Mutating a nanobody against an archaeal eL8/eL30/eS12/Gadd45 domain

The target was an archaeal protein containing a ribosomal protein eL8/eL30/eS12/Gadd45 domain.

Target sequence: MAEQVSVAELKKVLKGDKVVIGTQRTLKELKRGAVERVFVTANCPASVEADIDHYSRLSGAEKVKLSLPNEELGVICKKPFSISVVSLLKA

Starting nanobody, numbered sequentially rather than by an antibody scheme: QVQLVESGGGSVQAGGSLRLSCAASGSLSSLSIVGWFRQAPGKEREGVAALVLRYGLTYYADSVKGRFTVSLDNAKNTVYLQMNSLKPEDTALYYCAAIPRGSYYNDGLSAYVYWGQGTQVTVSA

Computed backbone of the complex, before any changes:
């Protein structure tokens, strides 16, 4: 089975203007029902991923598990730190 | 448990070069990311460059891309910041900082647990 999201596809998604970076902001938007899709890294902490799973289920947001680590997602997002969670808001 | 010590700061004329060093007292293998930050008077501290130690990935702020290069010397337990084509705007106190491996302080600058004391870089016109 092919990977769900390539790095190139992820970079394209992340260039949009409806992207929220980080766990706290993503959880806030999930609780508001504003999230279309949430991406978590391969090494996302279990407690964080459990919260993401819970609120995604409640709001109907799609959760995507990336094959890359949070260190790499940080670089992709052009940040000097690791990033475990990003989300795409509804239009 | 890890101490970071910066060195190599100083005064230089615009167009010049400096190499900063970040020596770790512990093993670099206990670290995930080593980052360089700077703070100019009256400004907020900003990330300048970072090196993901396991994968060799690098980050550079737009303002320094093409001029600054981060590198690793495992044998000396040291990360370097080579700063070329320096500008007066690069004048700042430069800090080395690190994220521990296995850190669960995800997302944001709070994951940087270890910080050096800083080394001053002054670039004159």
């Amino acid at each position: 089975m092919a990977e769900q999201v390539s790095v190139a596809e992820l970079k394209k998604v992340l260039k949009g203007d409806k992207v929220v970076i980080g766990t706290q902001r993503t959880l806030k938007e999930l609780k508001r029902g504003a999230v279309e899709r949430v991406f978590v890294t391969a090494n996302c902490p279990a407690s964080v991923e459990a919260d993401i799973d819970h609120y995604s289920r409640l709001s109907g947001a799609e959760k995507v598990k990336l094959s890359l680590p949070n260190e790499e997602l940080g670089v992709i997002c052009k940040k000097p730190f690791s990033i475990s969670v990003v989300s795409l808001l509804k239009a | 448990q890890v101490q970071l010590v910066e060195s190599g700061g100083g005064s230089v004329q615009a167009g010049g070069s400096l190499r900063l060093s970040c020596a770790a007292s512990g093993s670099l293998s206990s670290l995930s990311i080593v980052g360089w930050f700077r703070q100019a008077p009256g400004k907020e501290r900003e990330g300048v460059a970072a090196l993901v130690l396991r994968y060799g990935l690098t980050y550079y702020a737009d303002s320094v891309k093409g001029r600054f290069t981060v590198s690793l010397d495992n044998a000396k337990n040291t990360v370097y910041l080579q700063m070329n084509s320096l500008k007066p705007e690069d004048t700042a106190l430069y800090y080395c900082a690190a994220i521990p491996r296995g850190s669960y302080y995800n997302d944001g600058l709070s994951a940087y647990v270890y910080w050096g004391q800083g080394t001053q870089v002054t670039v004159s016109a």

Every structure and every judgment about binding below was computed, not measured.

The first variant was Leu57Phe/Ile99Glu/Asn106Asp. In the binder's CDR2, Leu57 had rested against target Glu72 and Val75; in CDR3, Ile99 had touched target Phe81, while Asn106 had no stable partner. Predicted affinity rose, and the variant became the parent sequence. Phe57 lay against Glu72, and Glu99 hydrogen-bonded to the side chain and backbone of target Ser82. Asp106 settled against target Gly22 and Ile83, bonding to the Thr23 side chain and the backbone of Thr23, Ser84 and Val85. Carboxylates accept hydrogen bonds well from hydroxyls and backbone amides, which may explain the gain, although no single mutation could be credited.

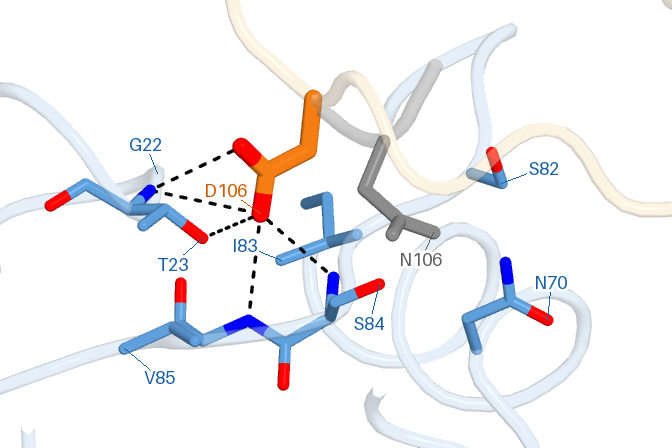
Asn106Asp near target Gly22, Thr23 and Ser82 to Val85, with the old side chain gray, the new one orange and target residues blue. Each close-up shows one of several predicted models, with close polar atoms joined by dashes; the discussion ignores those that don't recur across predictions.

Phe57Asn replaced the binder ring that lay against target Glu72 with a small amide. The mutation was predicted to be deleterious. No reliable binding arrangement emerged, so the loss could not be traced to contacts, but asparagine probably covered too little of the target helix.

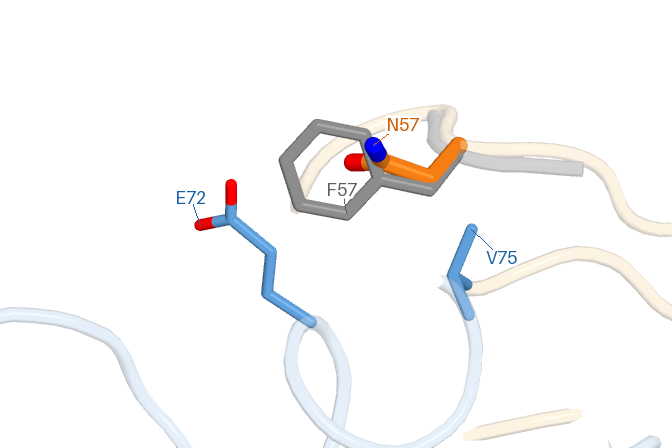
Phe57Asn, overlaid on the parent's pose, beside target Glu72 and Val75.

Phe57Thr/Glu99Asp/Tyr105Gly altered the same ring, shortened the acid bonded to target Ser82 and removed a CDR3 tyrosine that only grazed Ser82. Predicted affinity fell sharply, and the complex could not be modelled with confidence. Disturbing both loops at once may have been too much, but the individual effects were inseparable.

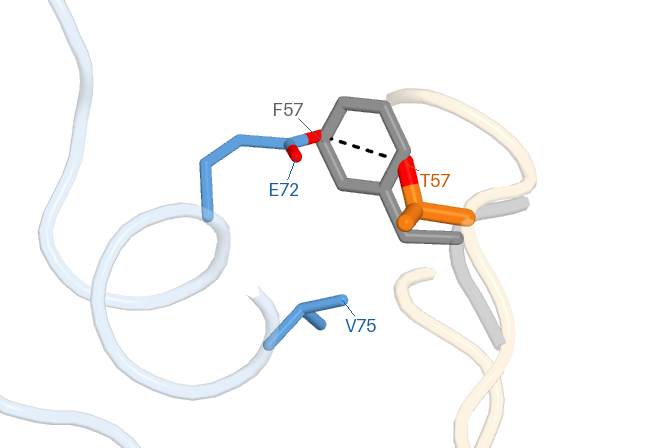
Phe57Thr beside target Glu72 and Val75.

Val52Ala/Phe57Leu/Glu99Ile trimmed a CDR2 valine that touched target Glu71 and restored the starting residues at the positions facing Glu72 and Ser82. The combination was computed to be strongly unfavorable. Again the placement of the binder was uncertain. Asp106 was still present, so it apparently could not sustain the interface in this setting.

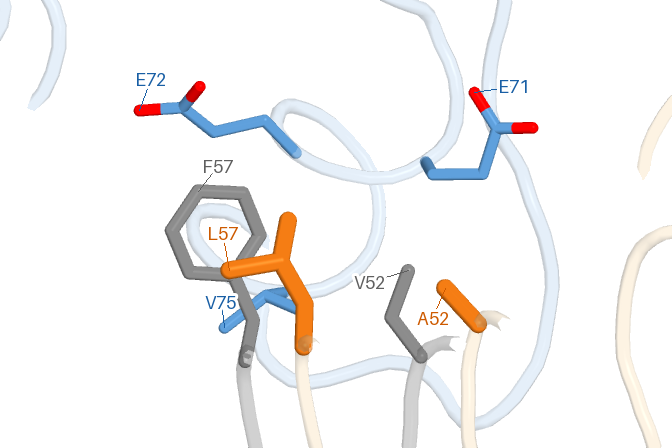
Phe57Leu and Val52Ala near target Glu71, Glu72 and Val75.

Glu99Leu alone exchanged the binder's hydrogen-bonding partner for target Ser82 for a hydrocarbon side chain. Predicted affinity fell. Leu99 leaned on target Phe81, as did binder Ile33, and binder Ser32 regained a bond to target Glu71. These contacts seemingly did not repay the lost bonds to Ser82, which leucine's side chain cannot make.

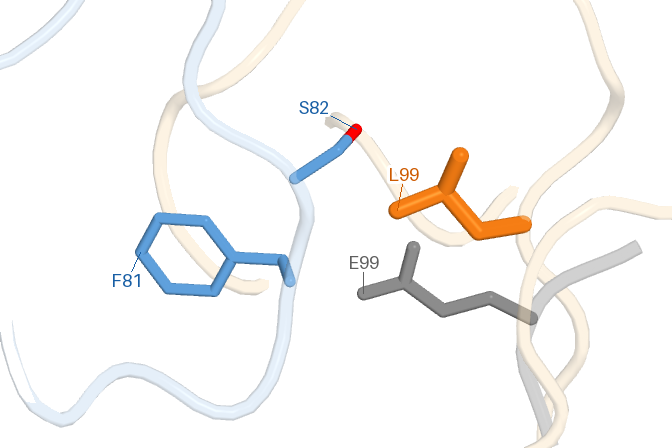
Glu99Leu beside target Phe81 and Ser82.

Val52Gly removed the CDR2 side chain that pressed against target Glu71. This was predicted to be beneficial, and the variant became the parent sequence. Gly52 itself hardly met the target, but the backbones of binder Arg54 and Tyr55 now hydrogen-bonded to Glu71, and Phe57 lay against it too. A bond from binder Ser103 to target Asn70 disappeared. Removing the valine probably gave the loop room, or freedom, to close around the glutamate.

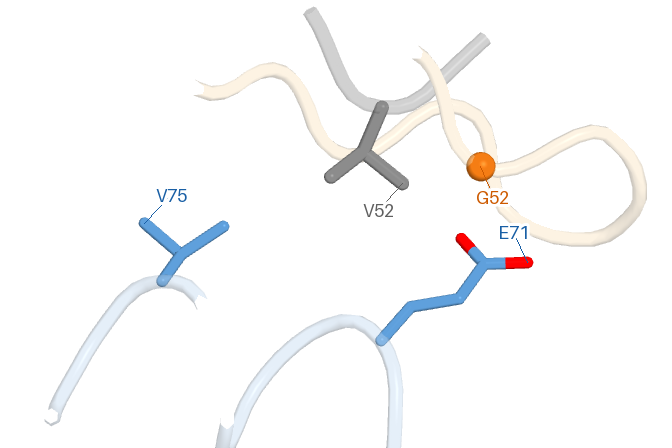
Val52Gly near target Glu71 and Val75.

In Tyr55Arg/Phe57Ile/Ser103His, the two original CDR2 rings had touched target Pro69 and Glu71, with Phe57 also reaching Glu72, and CDR3 Ser103 had brushed target Pro45. The variant was computed to be unfavorable. Arg55 kept only Pro69, Ile57 lay on Glu72 and Val75, and His103 found no lasting partner. The backbone bonds from binder residues 54, 55 and 57 to Glu71 vanished, suggesting that loop shape mattered more than a positive charge near the acidic helix.

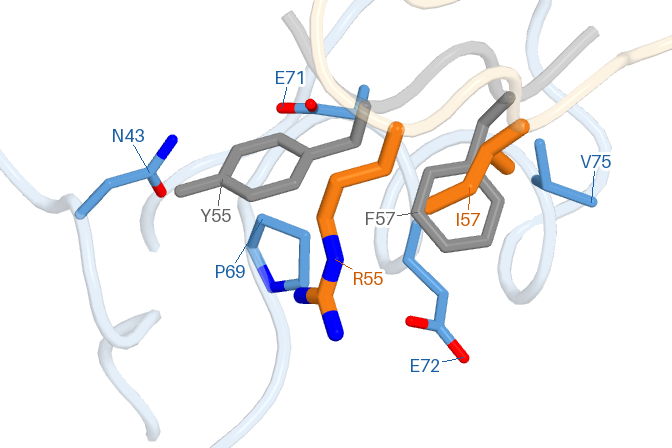
Phe57Ile and Tyr55Arg near target Pro69, Glu71, Glu72 and Val75.

Ser30Gly changed a CDR1 residue with no persistent target contact. It was predicted to be neutral and was not retained. The glycine made no contact either, as expected for a position outside the interface.

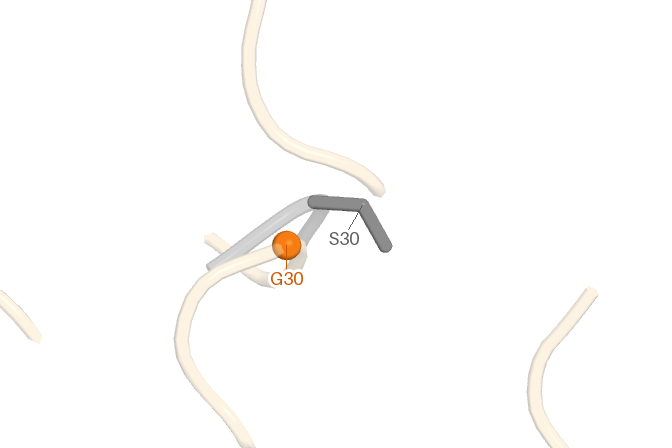
Ser30Gly, with no target residue close enough to be drawn.

Ile33Asn made polar a CDR1 side chain that lay against target Glu71 and Ser82. Predicted affinity was essentially unchanged, and the parent sequence stood. Asn33 hydrogen-bonded to Ser82 and small packing contacts appeared nearby, but binder Arg54 and Tyr55 lost their backbone bonds to Glu71. The gains and losses may have cancelled.

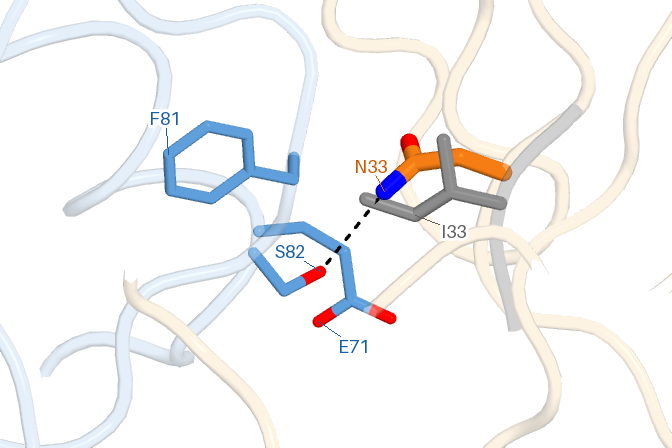
Ile33Asn near target Glu71, Phe81 and Ser82.

Phe57Leu was then made on its own, at a binder position that touched target Pro69, Glu71 and Glu72 and bonded to Glu71 through its backbone. The mutation was predicted to be strongly deleterious. Leu57 retained only Glu72, and the backbone bonds from Arg54 and Tyr55 to Glu71 were also lost. Hydrophobicity alone was thus insufficient; the broad ring probably helped hold CDR2 in place.

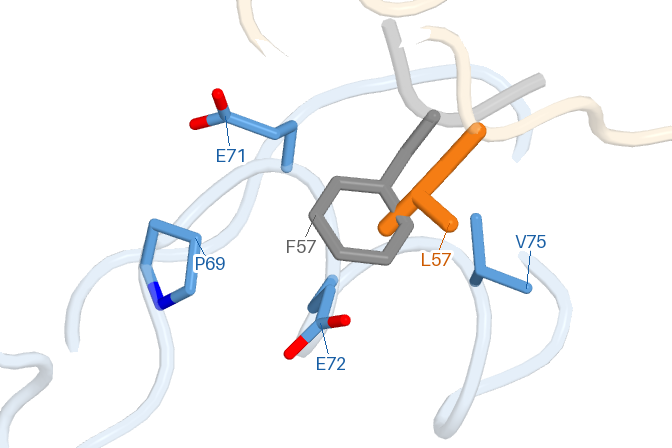
Phe57Leu near target Pro69, Glu71, Glu72 and Val75.

Gly56Ser added a side chain to a CDR2 residue whose backbone hydrogen-bonded to target Glu71. Predicted affinity fell steeply. Ser56 made no stable contact, binder Arg54 and Tyr55 released Glu71, and Phe57 shifted from target Glu72 to Val75. Glycine can adopt backbone angles that strain other residues, and this turn may have required them.

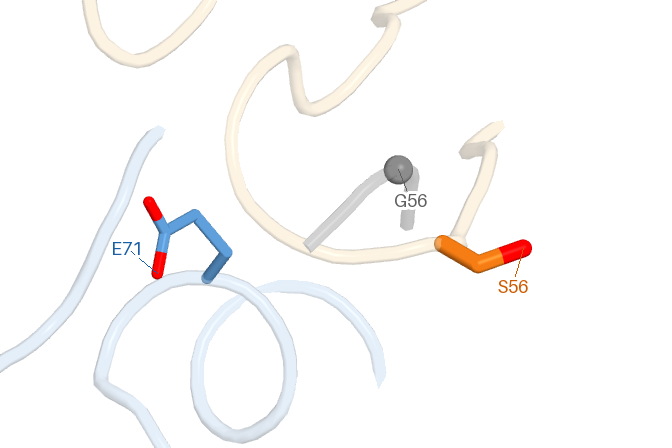
Gly56Ser beside target Glu71.

Glu99Arg reversed the charge of the CDR3 residue bonded to target Ser82. It was computed to be highly unfavorable, and no trustworthy complex was obtained. Arginine is bulkier and donates hydrogen bonds, so it presumably could not replace an acceptor facing the serine's backbone.

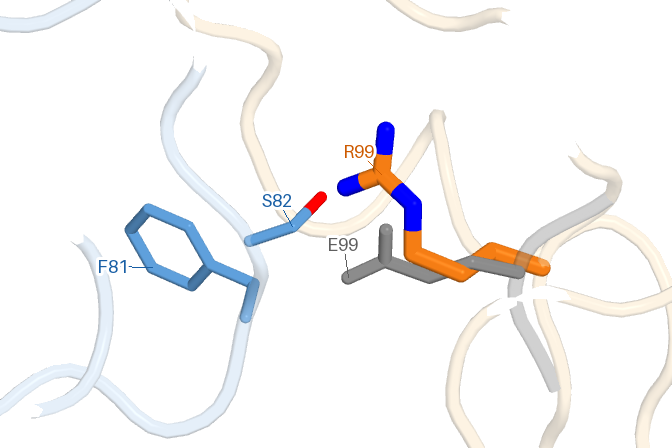
Glu99Arg, overlaid on the parent's pose, beside target Phe81 and Ser82.

Tyr104Val/Tyr105Asp/Leu109Ile changed CDR3 residues that had, respectively, touched target Val48, touched Gln24 and skimmed Pro80 and Phe81. Predicted affinity rose, and all three mutations entered the parent sequence. Val104 contacted both Pro45 and Val48, Asp105 had no regular partner, and Ile109 remained marginal. A compact side chain may have fitted that small nonpolar patch better, though the contacts barely explained the gain and valine was not tested alone.

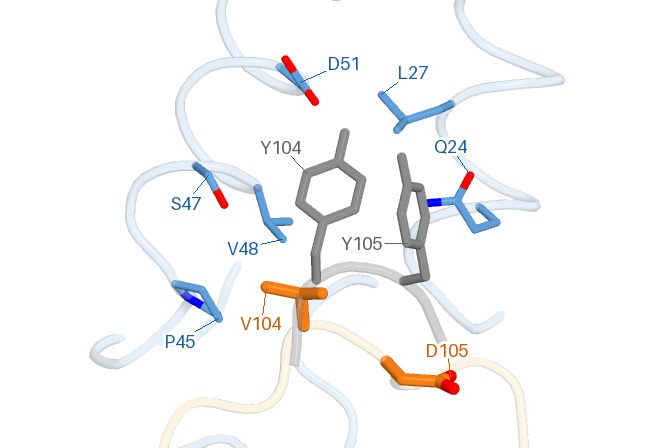
Tyr104Val and Tyr105Asp near target Gln24, Pro45, Ser47 and Val48.

Glu99Asp shortened by one methylene the binder acid that lay on target Phe81 and bonded to Ser82. This was predicted to be severely deleterious. Asp99 lost steady contact with the target, binder Asp106 lost its bonds to target Thr23, and Val104 left Pro45, despite some new contacts from CDR1 and CDR2. Since the charge was preserved, glutamate's reach appeared essential, perhaps also for seating the rest of CDR3.

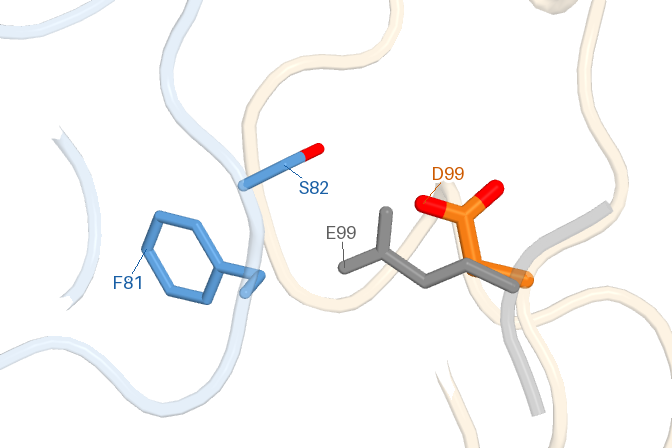
Glu99Asp beside target Phe81 and Ser82.

Leu53Gln altered a CDR2 residue at the fringe of target Glu71. The computed effect was neutral, so leucine stayed. Gln53 was equally peripheral, while binder Ile33 gained contact with target Phe81 and Arg54 lost its bond to Glu71. Side-chain polarity seemed to matter little here.

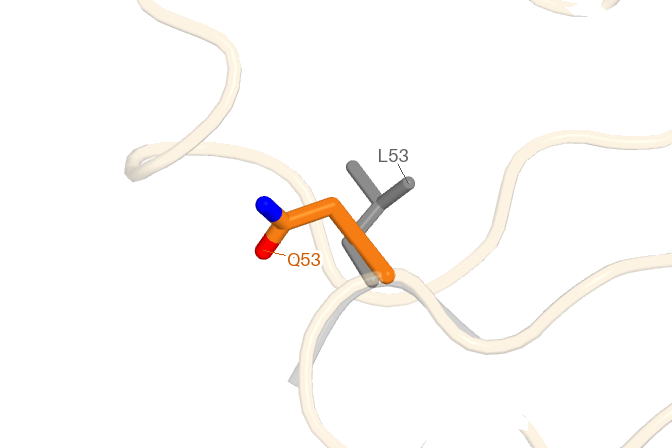
Leu53Gln, with no target residue near enough to be shown.

Ala50Ile/Ser103Ala/Leu-to-Ile's successor Ile109Val changed binder residues in only light contact with the target: Ala50 at Pro80, Ser103 at Pro45, and Ile109 at Pro80 and Phe81. Predicted affinity fell substantially. Ile50 now pressed on Pro80, Ala103 had no stable contact and Val109 just reached Phe81. Binder Phe37, in the framework, lost Pro80, and Asp106 lost its side-chain bond to target Thr23. The larger residue at 50 may have displaced the target loop, although the other mutations could have contributed.

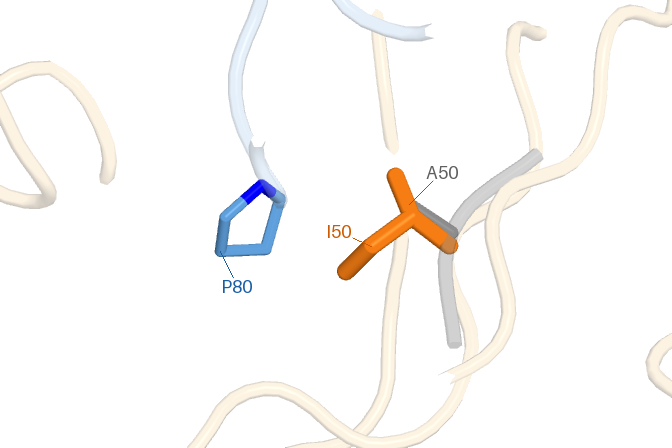
Ala50Ile beside target Pro80.

Arg54Gly/Asp106Arg/Gly108Phe involved the binder's backbone link to target Glu71, the aspartate bonded to Thr23, Ser84 and Val85, and a glycine just within reach of Phe81. The set was computed to be very unfavorable, with no dependable model of the complex. Arginine at 106 was a plausible cause, since its side chain could not accept those hydrogen bonds, but it was not examined separately.

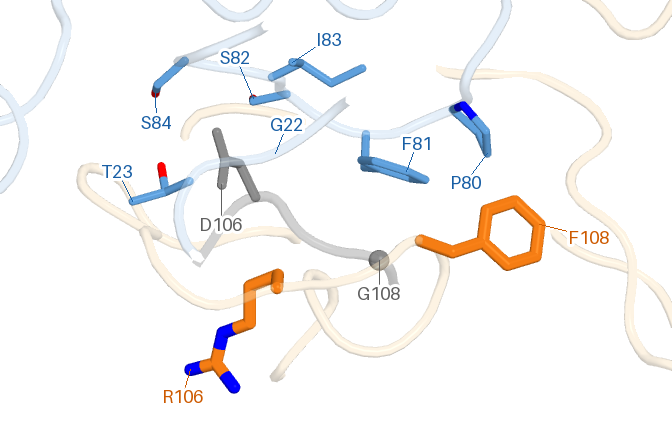
Asp106Arg and Gly108Phe near target Gly22, Thr23 and Pro80 to Ser84.

In Phe57Met/Thr58Ile/Val104Leu, the binder's ring had covered target Glu71 and Glu72, Thr58 had grazed Val75, and Val104 had touched Pro45 and Val48. Predicted affinity fell. Met57 contacted Glu71, Glu72 and Val75 and bonded to Glu71 through its backbone, Ile58 stayed peripheral, and Leu104 kept only Pro45. The loss of Val48, or the exchange of a rigid ring for a flexible chain, may have outweighed methionine's wider contact.

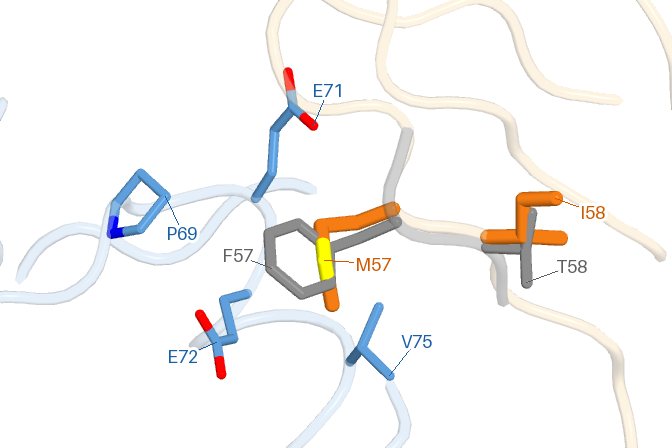
Phe57Met and Thr58Ile near target Pro69, Glu71, Glu72 and Val75.

Pro100Glu/Gly108Arg/Ser110Thr changed CDR3 residues that were largely clear of the target, with only Gly108 skimming Phe81. The variant was predicted to be beneficial and became the parent sequence. Arg108 lay against target Gln24, while Glu100 and Thr110 made no steady contact. Binder Asp107 gained contact with target Ile21 and Lys79, Phe37 moved from Pro80 to Phe81, and Arg54 lost its bond to Glu71. The gain may have reflected a subtle reseating of CDR3 as well as the arginine contact.

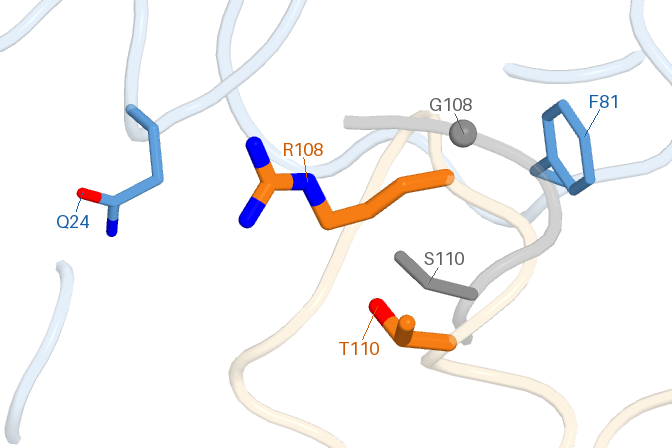
Gly108Arg and Ser110Thr near target Gln24 and Phe81.

This variant was the best overall, with a confidently modelled interface and a predicted affinity far above that of the starting nanobody. It carried Val52Gly/Leu57Phe/Ile99Glu/Pro100Glu/Tyr104Val/Tyr105Asp/Asn106Asp/Gly108Arg/Leu109Ile/Ser110Thr.

Final sequence: QVQLVESGGGSVQAGGSLRLSCAASGSLSSLSIVGWFRQAPGKEREGVAALGLRYGFTYYADSVKGRFTVSLDNAKNTVYLQMNSLKPEDTALYYCAAEERGSVDDDRITAYVYWGQGTQVTVSA

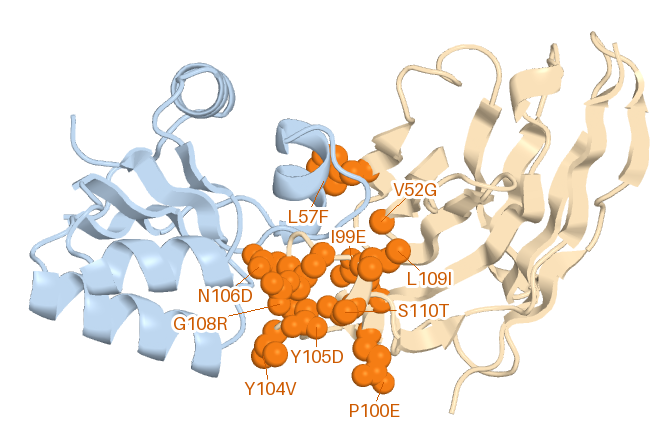
The final complex, with the target pale blue, the binder pale orange and side chains that differ from the start as orange spheres.

The predictions favored a binder that brought carboxylates to the target's exposed backbone and hydroxyl groups. Binder position 99 needed glutamate, long enough to reach target Ser82. Asp106 bonded to target Thr23, Ser84 and Val85, and the unmutated Asp107 formed salt bridges with target Arg25 and Lys79. Around these polar anchors, binder Phe37, Ala50, Tyr59, Ile109 and Tyr112 enclosed the target loop bearing Pro80 and Phe81. Valine at 104 and arginine at 108 suited target Val48 and Gln24, though each arrived with other mutations.

At target Glu71, the models favored a CDR2 able to offer its backbone, with glycines at 52 and 56 and phenylalanine at 57, accompanied by Tyr55. Binder positions 30, 33 and 53 tolerated the substitutions tried. The predictions argued against shortening, neutralizing or reversing the acid at 99, replacing the ring at 57, or adding a side chain at 56. Less certainly, they also argued against bulk at 50 and a positive charge at 106.